Client: What surface does this minibinder cover on its target, a histidine kinase from unclassified Leptolyngbyaceae?

Target: MAIALVSSKQNWILQLQQKIEALNQSNLEKDSFLSTASHELRNPITNILMAVQMLKKAPTKERIQRYLEVLQAKSNRELELIDDLLDLQRLETHPYPAKLETITLQDWIPMLAEPFQVRAQARQQTLQVNVPPYLPAITVDSSSLKRVLTELLNNACKYTAPSGRIALEIY

Starting binder: DDDDDDDAIALAFDRLLSEIELEYRKAAAVMASASGSGGSGSDDDDRLLRRALERFRDRFRDLIDFTDRVLERRKRRRRR

Consultant: A long helical face, rich in leucine and isoleucine and edged with polar residues. The binder's first helix lies mainly along target L34 to K56, and its second mainly along target K61 to T93. All structures and binding effects here are computed, not measured. Each variant is compared with the parent sequence, meaning the best design so far.

Client: What does Y24F/M31F do in the binder's first helix?

Consultant: It scores below the parent sequence. Binder Y24 hydrogen-bonds to the backbone of target S38 and rests against L41, R42 and I45, while binder M31 covers target L34, A37 and S38. The variant has no reliable placement, so either the lost hydroxyl or the rigid ring at 31 could be responsible.

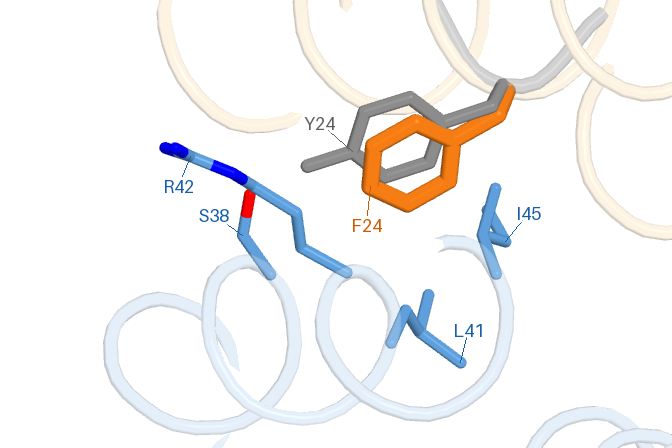
Y24F, overlaid on the earlier pose, near target S38, L41, R42 and I45, with the old side chain gray, the new orange and target residues blue. Here and below, any dashes link polar atoms that lie close in one sampled model; a bond that most other predictions lack is treated as absent in the text.

Client: And S35R/D68S, one swap in each helix?

Consultant: That pair is predicted to strengthen binding and joins the parent sequence. Binder S35 has no lasting contact, whereas arginine reaches target D31 and L34, plausibly suiting the aspartate's negative charge. Serine at binder 68 keeps the hydrogen bond to target Q72. Neither swap can be credited alone.

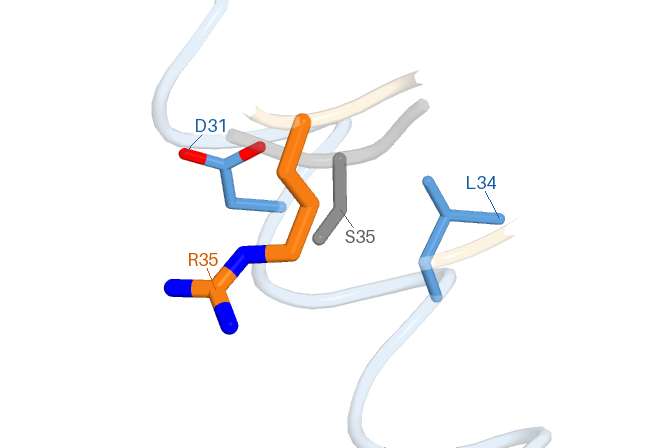
S35R beside target D31 and L34.

Client: What about L53I in the second helix?

Consultant: It comes out behind in the prediction. Both side chains touch target L86, so that contact doesn't explain it. Isoleucine branches nearer the backbone and may shift the fit; elsewhere, binder R35 loses target D31.

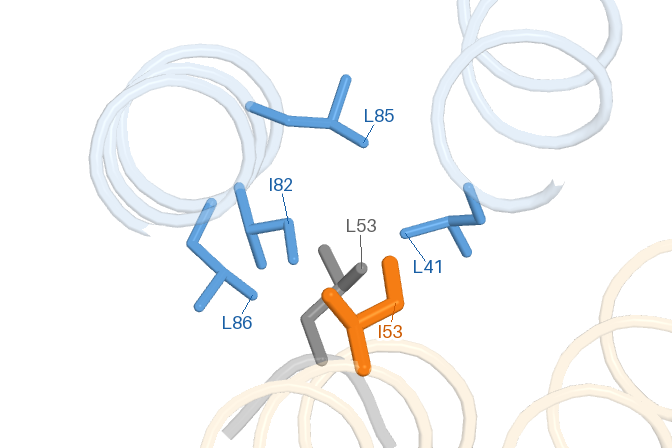
L53I with target L41, I82, L85 and L86.

Client: How does A10R/R57I fare?

Consultant: It scores far below the parent sequence, with no dependable bound arrangement. Binder R57 lies across target L79, I82 and L86 and forms a salt bridge with D83, which isoleucine cannot do. Binder A10 only grazes target K56, where arginine could bring charge repulsion. Either swap may contribute.

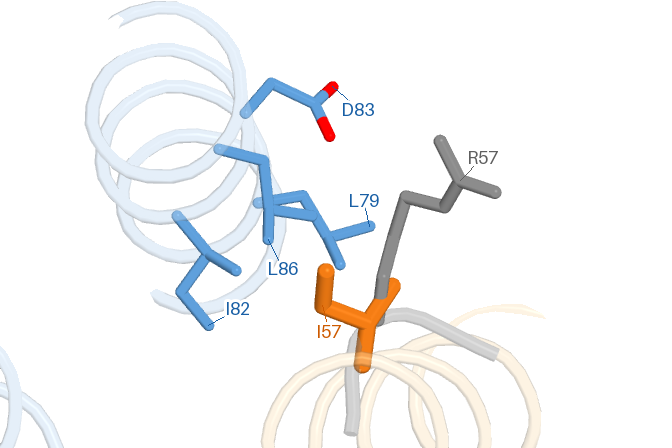
R57I with target L79, I82, D83 and L86.

Client: What happens with M31K alone?

Consultant: It is predicted to weaken binding greatly. The parent's methionine sits against target L34 and S38, and the lysine variant cannot be placed with confidence. The two side chains are similarly long and flexible, so the likely cost is putting a charge against leucine.

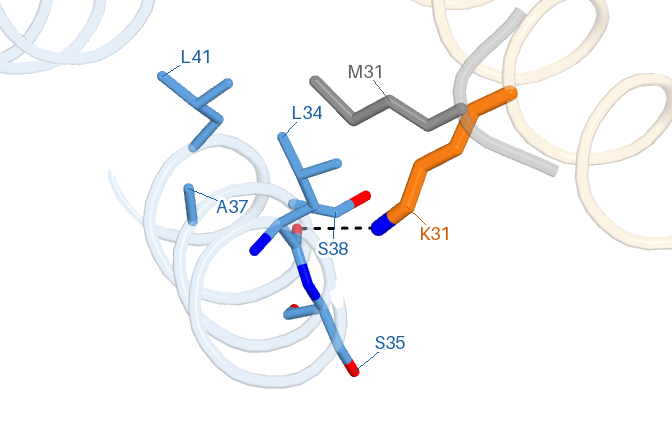
M31K among target L34, S35, A37, S38 and L41.

Client: And M31G/R35Y, in the same stretch?

Consultant: The prediction puts it far behind, with its position on the target uncertain. Glycine removes the side chain covering target L34 and S38 and tends to loosen helices. Tyrosine replaces the arginine lying against target D31 and L34, removing its charge. The two effects can't be separated.

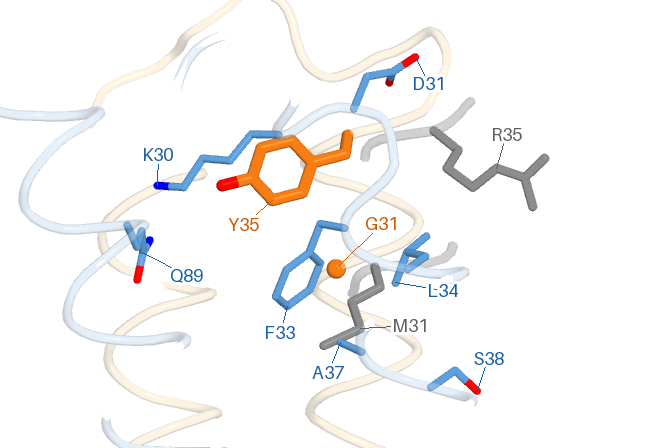
M31G/R35Y near target K30, D31, F33, L34, A37, S38 and Q89.

Client: What does F13I/T67I do?

Consultant: It is predicted to be harmful. In the first helix, binder F13 spans target V52, L55, L68 and L71, while isoleucine here keeps only V52 and L71. In the second, binder 67 trades target L68 for L71 and Q72, and binder V70 also loses L68. Thinner coverage of that leucine may matter, but neither swap is isolated.

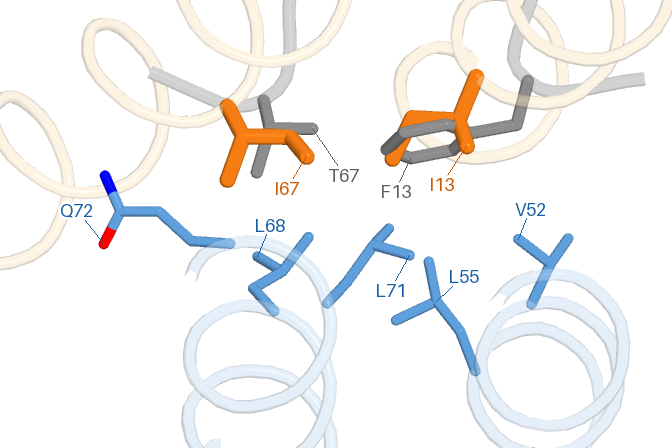
F13I/T67I with target V52, L55, L68, L71 and Q72.

Client: How about F56I in the second helix?

Consultant: That scores below the parent sequence. Phenylalanine bridges target L41, I45 and I82, whereas isoleucine reaches only I82, and binder R57 loses its salt bridge to target D83. The site seems to favor the ring's longer reach.

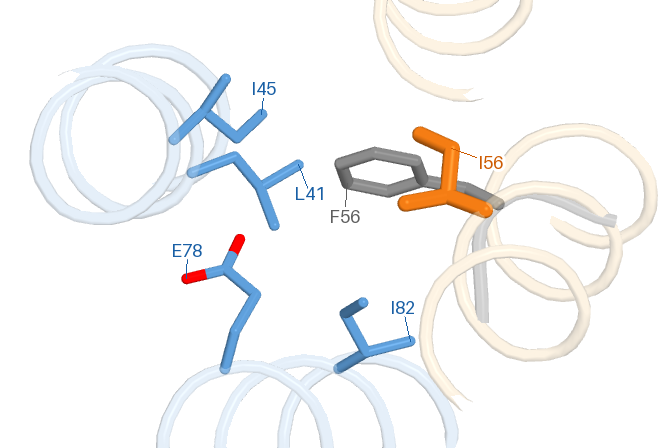
F56I with target L41, I45, E78 and I82.

Client: And R35N/L53V?

Consultant: A large weakening of binding is predicted, and no trustworthy complex emerges. Both swaps shorten contacting side chains: binder R35 meets target D31 and L34, and binder L53 meets target L86. Asparagine and valine also favor helices less, so reach and helix stability may both suffer.

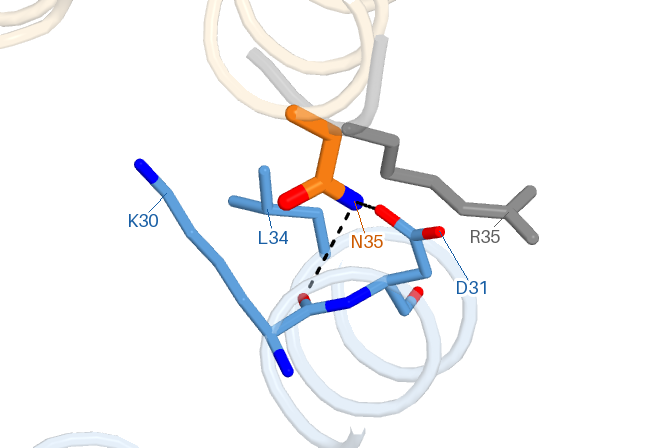
R35N near target K30, D31 and L34.

Client: What does F56Y give?

Consultant: It comes out ahead in the prediction and is carried forward. The ring still touches target L41 and I82, gives up I45, and now rests on E78 and hydrogen-bonds to it. Tyrosine adds only a hydroxyl, so pairing that donor with the target's carboxylate is the likely benefit.

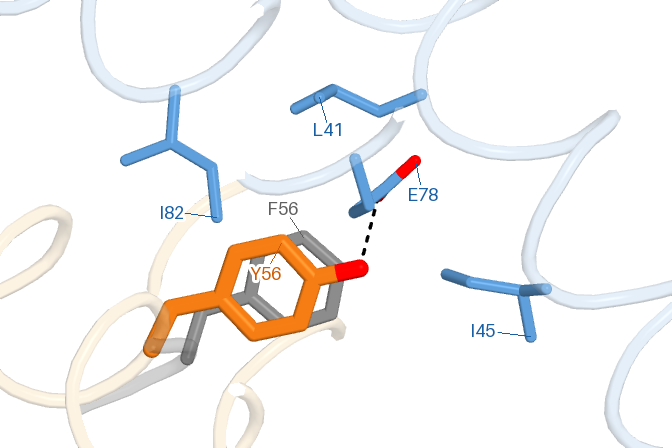
F56Y with target L41, I45, E78 and I82.

Client: What about two charge reversals, E21K/R78E?

Consultant: They score level with the parent sequence, which stays. Lysine at binder 21 settles against target L49, which glutamate only brushes. Binder 78 goes from no steady contact to skimming target Q65. Neither forms a salt bridge with the target, which may be why charge matters little.

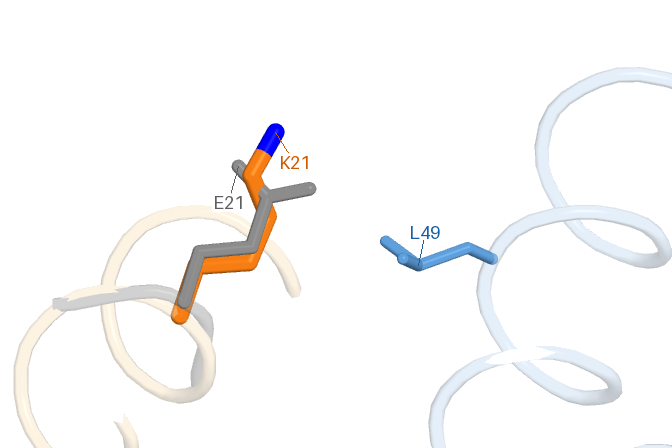
E21K beside target L49, with the old binder overlaid on the new pose.

Client: And F60I/L71M, both in the second helix?

Consultant: Together they are predicted to be helpful, and both are kept. Binder 60 retains target S75 and E78 and exchanges I48 for L79, while binder L63 picks up target I48. Methionine at binder 71 touches target L68 and Q72, as leucine does. Repacking may explain the gain, though each swap's share is unknown.

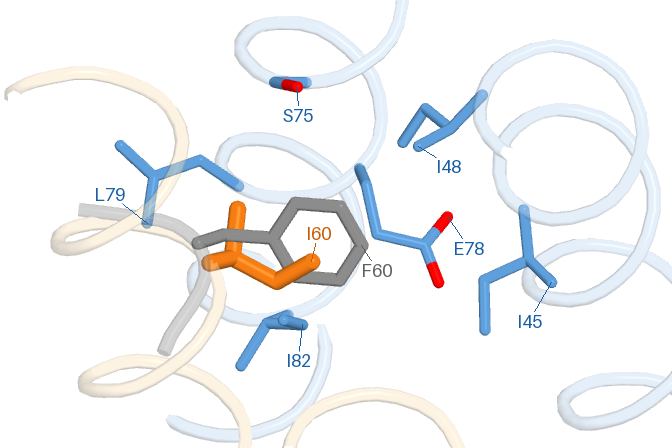
F60I among target I45, I48, S75, E78, L79 and I82.

Client: How does Y56L/T67V compare?

Consultant: It falls far behind in the prediction. Leucine at binder 56 keeps target I45 and I82 but loses E78, hydrogen bond included. Valine at binder 67 keeps target L68 and adds L71, while giving up threonine's hydroxyl. The single swaps at 56 point toward the lost tyrosine, without clearing valine.

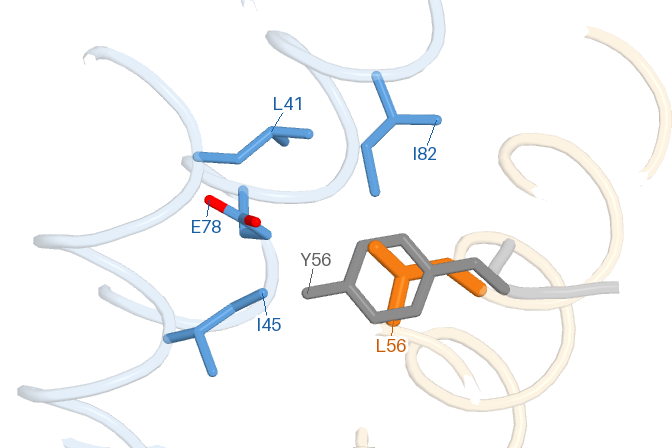
Y56L with target L41, I45, E78 and I82.

Client: What about F13I/L17A in the first helix?

Consultant: It scores above the parent sequence and replaces it. Binder 13 touches target V52, L55 and L71 both before and after. Alanine at binder 17 keeps target V52 but releases L49. Elsewhere, binder D6 gains a salt bridge to target K61 and contact with target I64. Smaller side chains may let the helix settle differently. F13I also appears in a losing pair, so its context seems to matter.

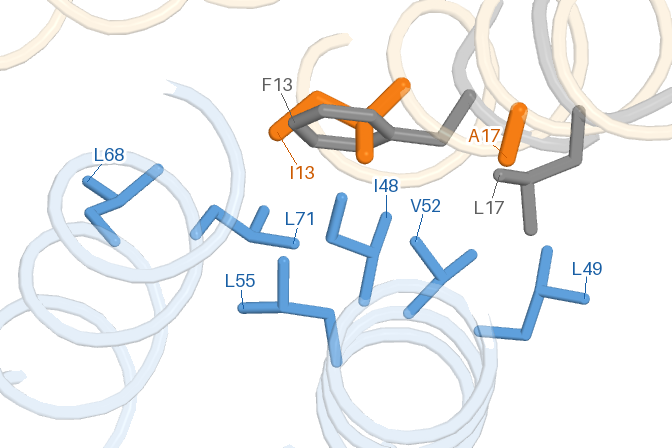
F13I/L17A with target I48, L49, V52, L55, L68 and L71.

Client: And A17K/M71Y?

Consultant: That variant is predicted to weaken binding. Lysine adds target L49 and a hydrogen bond to Q53. Tyrosine keeps target L68 but leaves E69 and Q72 for L55, hydrogen-bonding to its backbone. Meanwhile binder D6 loses target K61 and I64, and binder I13 loses target L71. The added bulk may displace more useful contacts than it creates.

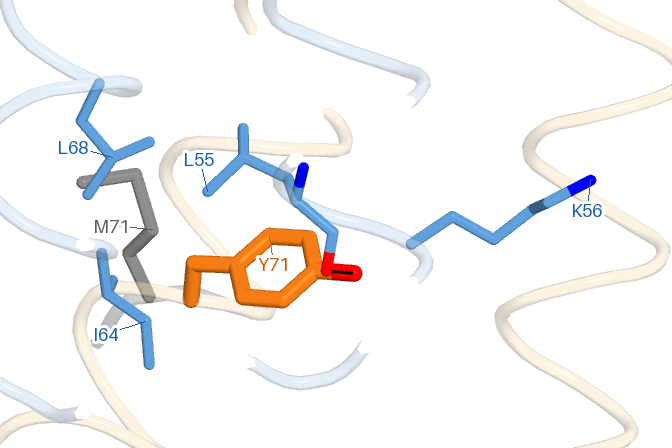
M71Y near target L55, K56, I64 and L68, with the old binder overlaid on the new pose.

Client: What does A10I/A28M do in the first helix?

Consultant: It is predicted to be harmless but no better, so the parent sequence stands. Binder 10 goes from grazing target L55 to lying against L55 and K56, and binder 28 newly reaches target S38. Hydrophobic side chains may gain little from these partly polar partners.

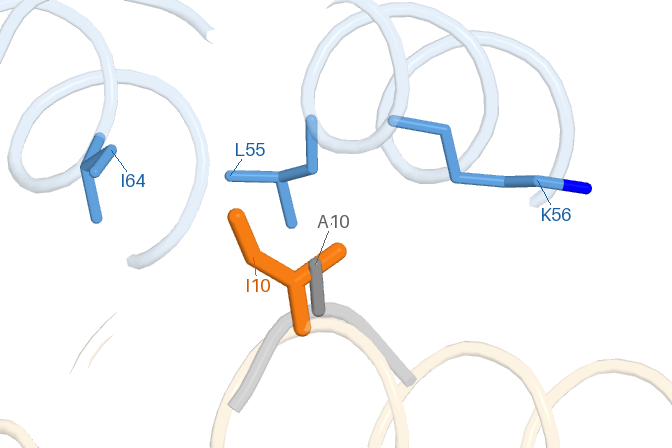
A10I near target L55, K56 and I64.

Client: And A28M by itself?

Consultant: The prediction is essentially unchanged, and the swap isn't kept. Methionine again reaches target S38, where alanine has no stable contact. This suggests that both swaps in the previous pair are roughly neutral.

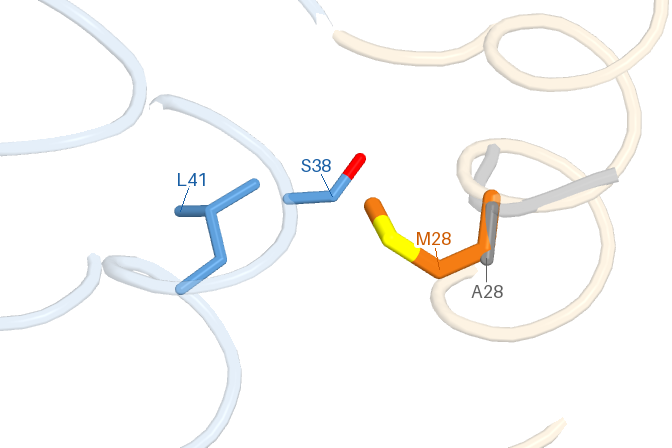
A28M beside target S38 and L41.

Client: Which design is best overall?

Consultant: The one carrying F13I/L17A/S35R/F56Y/F60I/D68S/L71M, which scores far above the start and has a confidently predicted interface.

Its sequence: DDDDDDDAIALAIDRLASEIELEYRKAAAVMASARGSGGSGSDDDDRLLRRALERYRDRIRDLIDFTSRVMERRKRRRRR

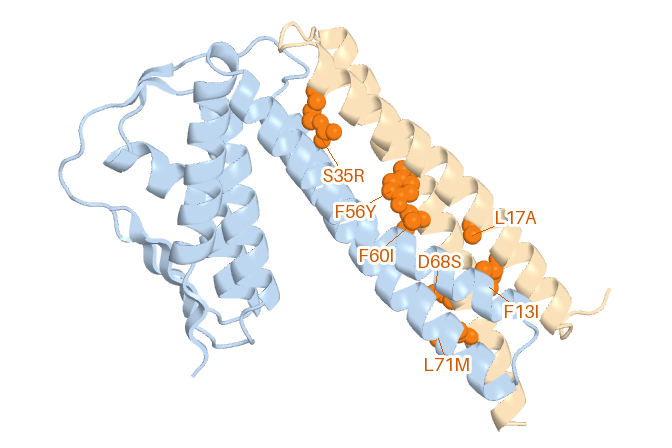
The whole final complex, with the target pale blue, the binder pale orange and side chains that differ from the start as orange spheres.

Client: So what does this target want from a binder?

Consultant: In the middle, the predictions favor tyrosine at binder 56, with its ring on target I82 and a hydrogen bond to E78. Nearby they favor leucine at binder 53 against target L86, and methionine at binder 31 against target L34. Single swaps support those choices.

Paired swaps give weaker support to arginine at binder 35 and 57, beside target D31 and D83, and to tyrosine at binder 24, on target I45. They also favor moderate hydrophobic side chains at binder 13, 60 and 71, alanine at 17, and serine at 68 for target Q72.

The predictions argue against lysine at binder 31, isoleucine at 53, aliphatic replacements at 56, and enlarging 17 and 71 together. Extra hydrophobic contact from binder 10 or 28 brings no predicted gain.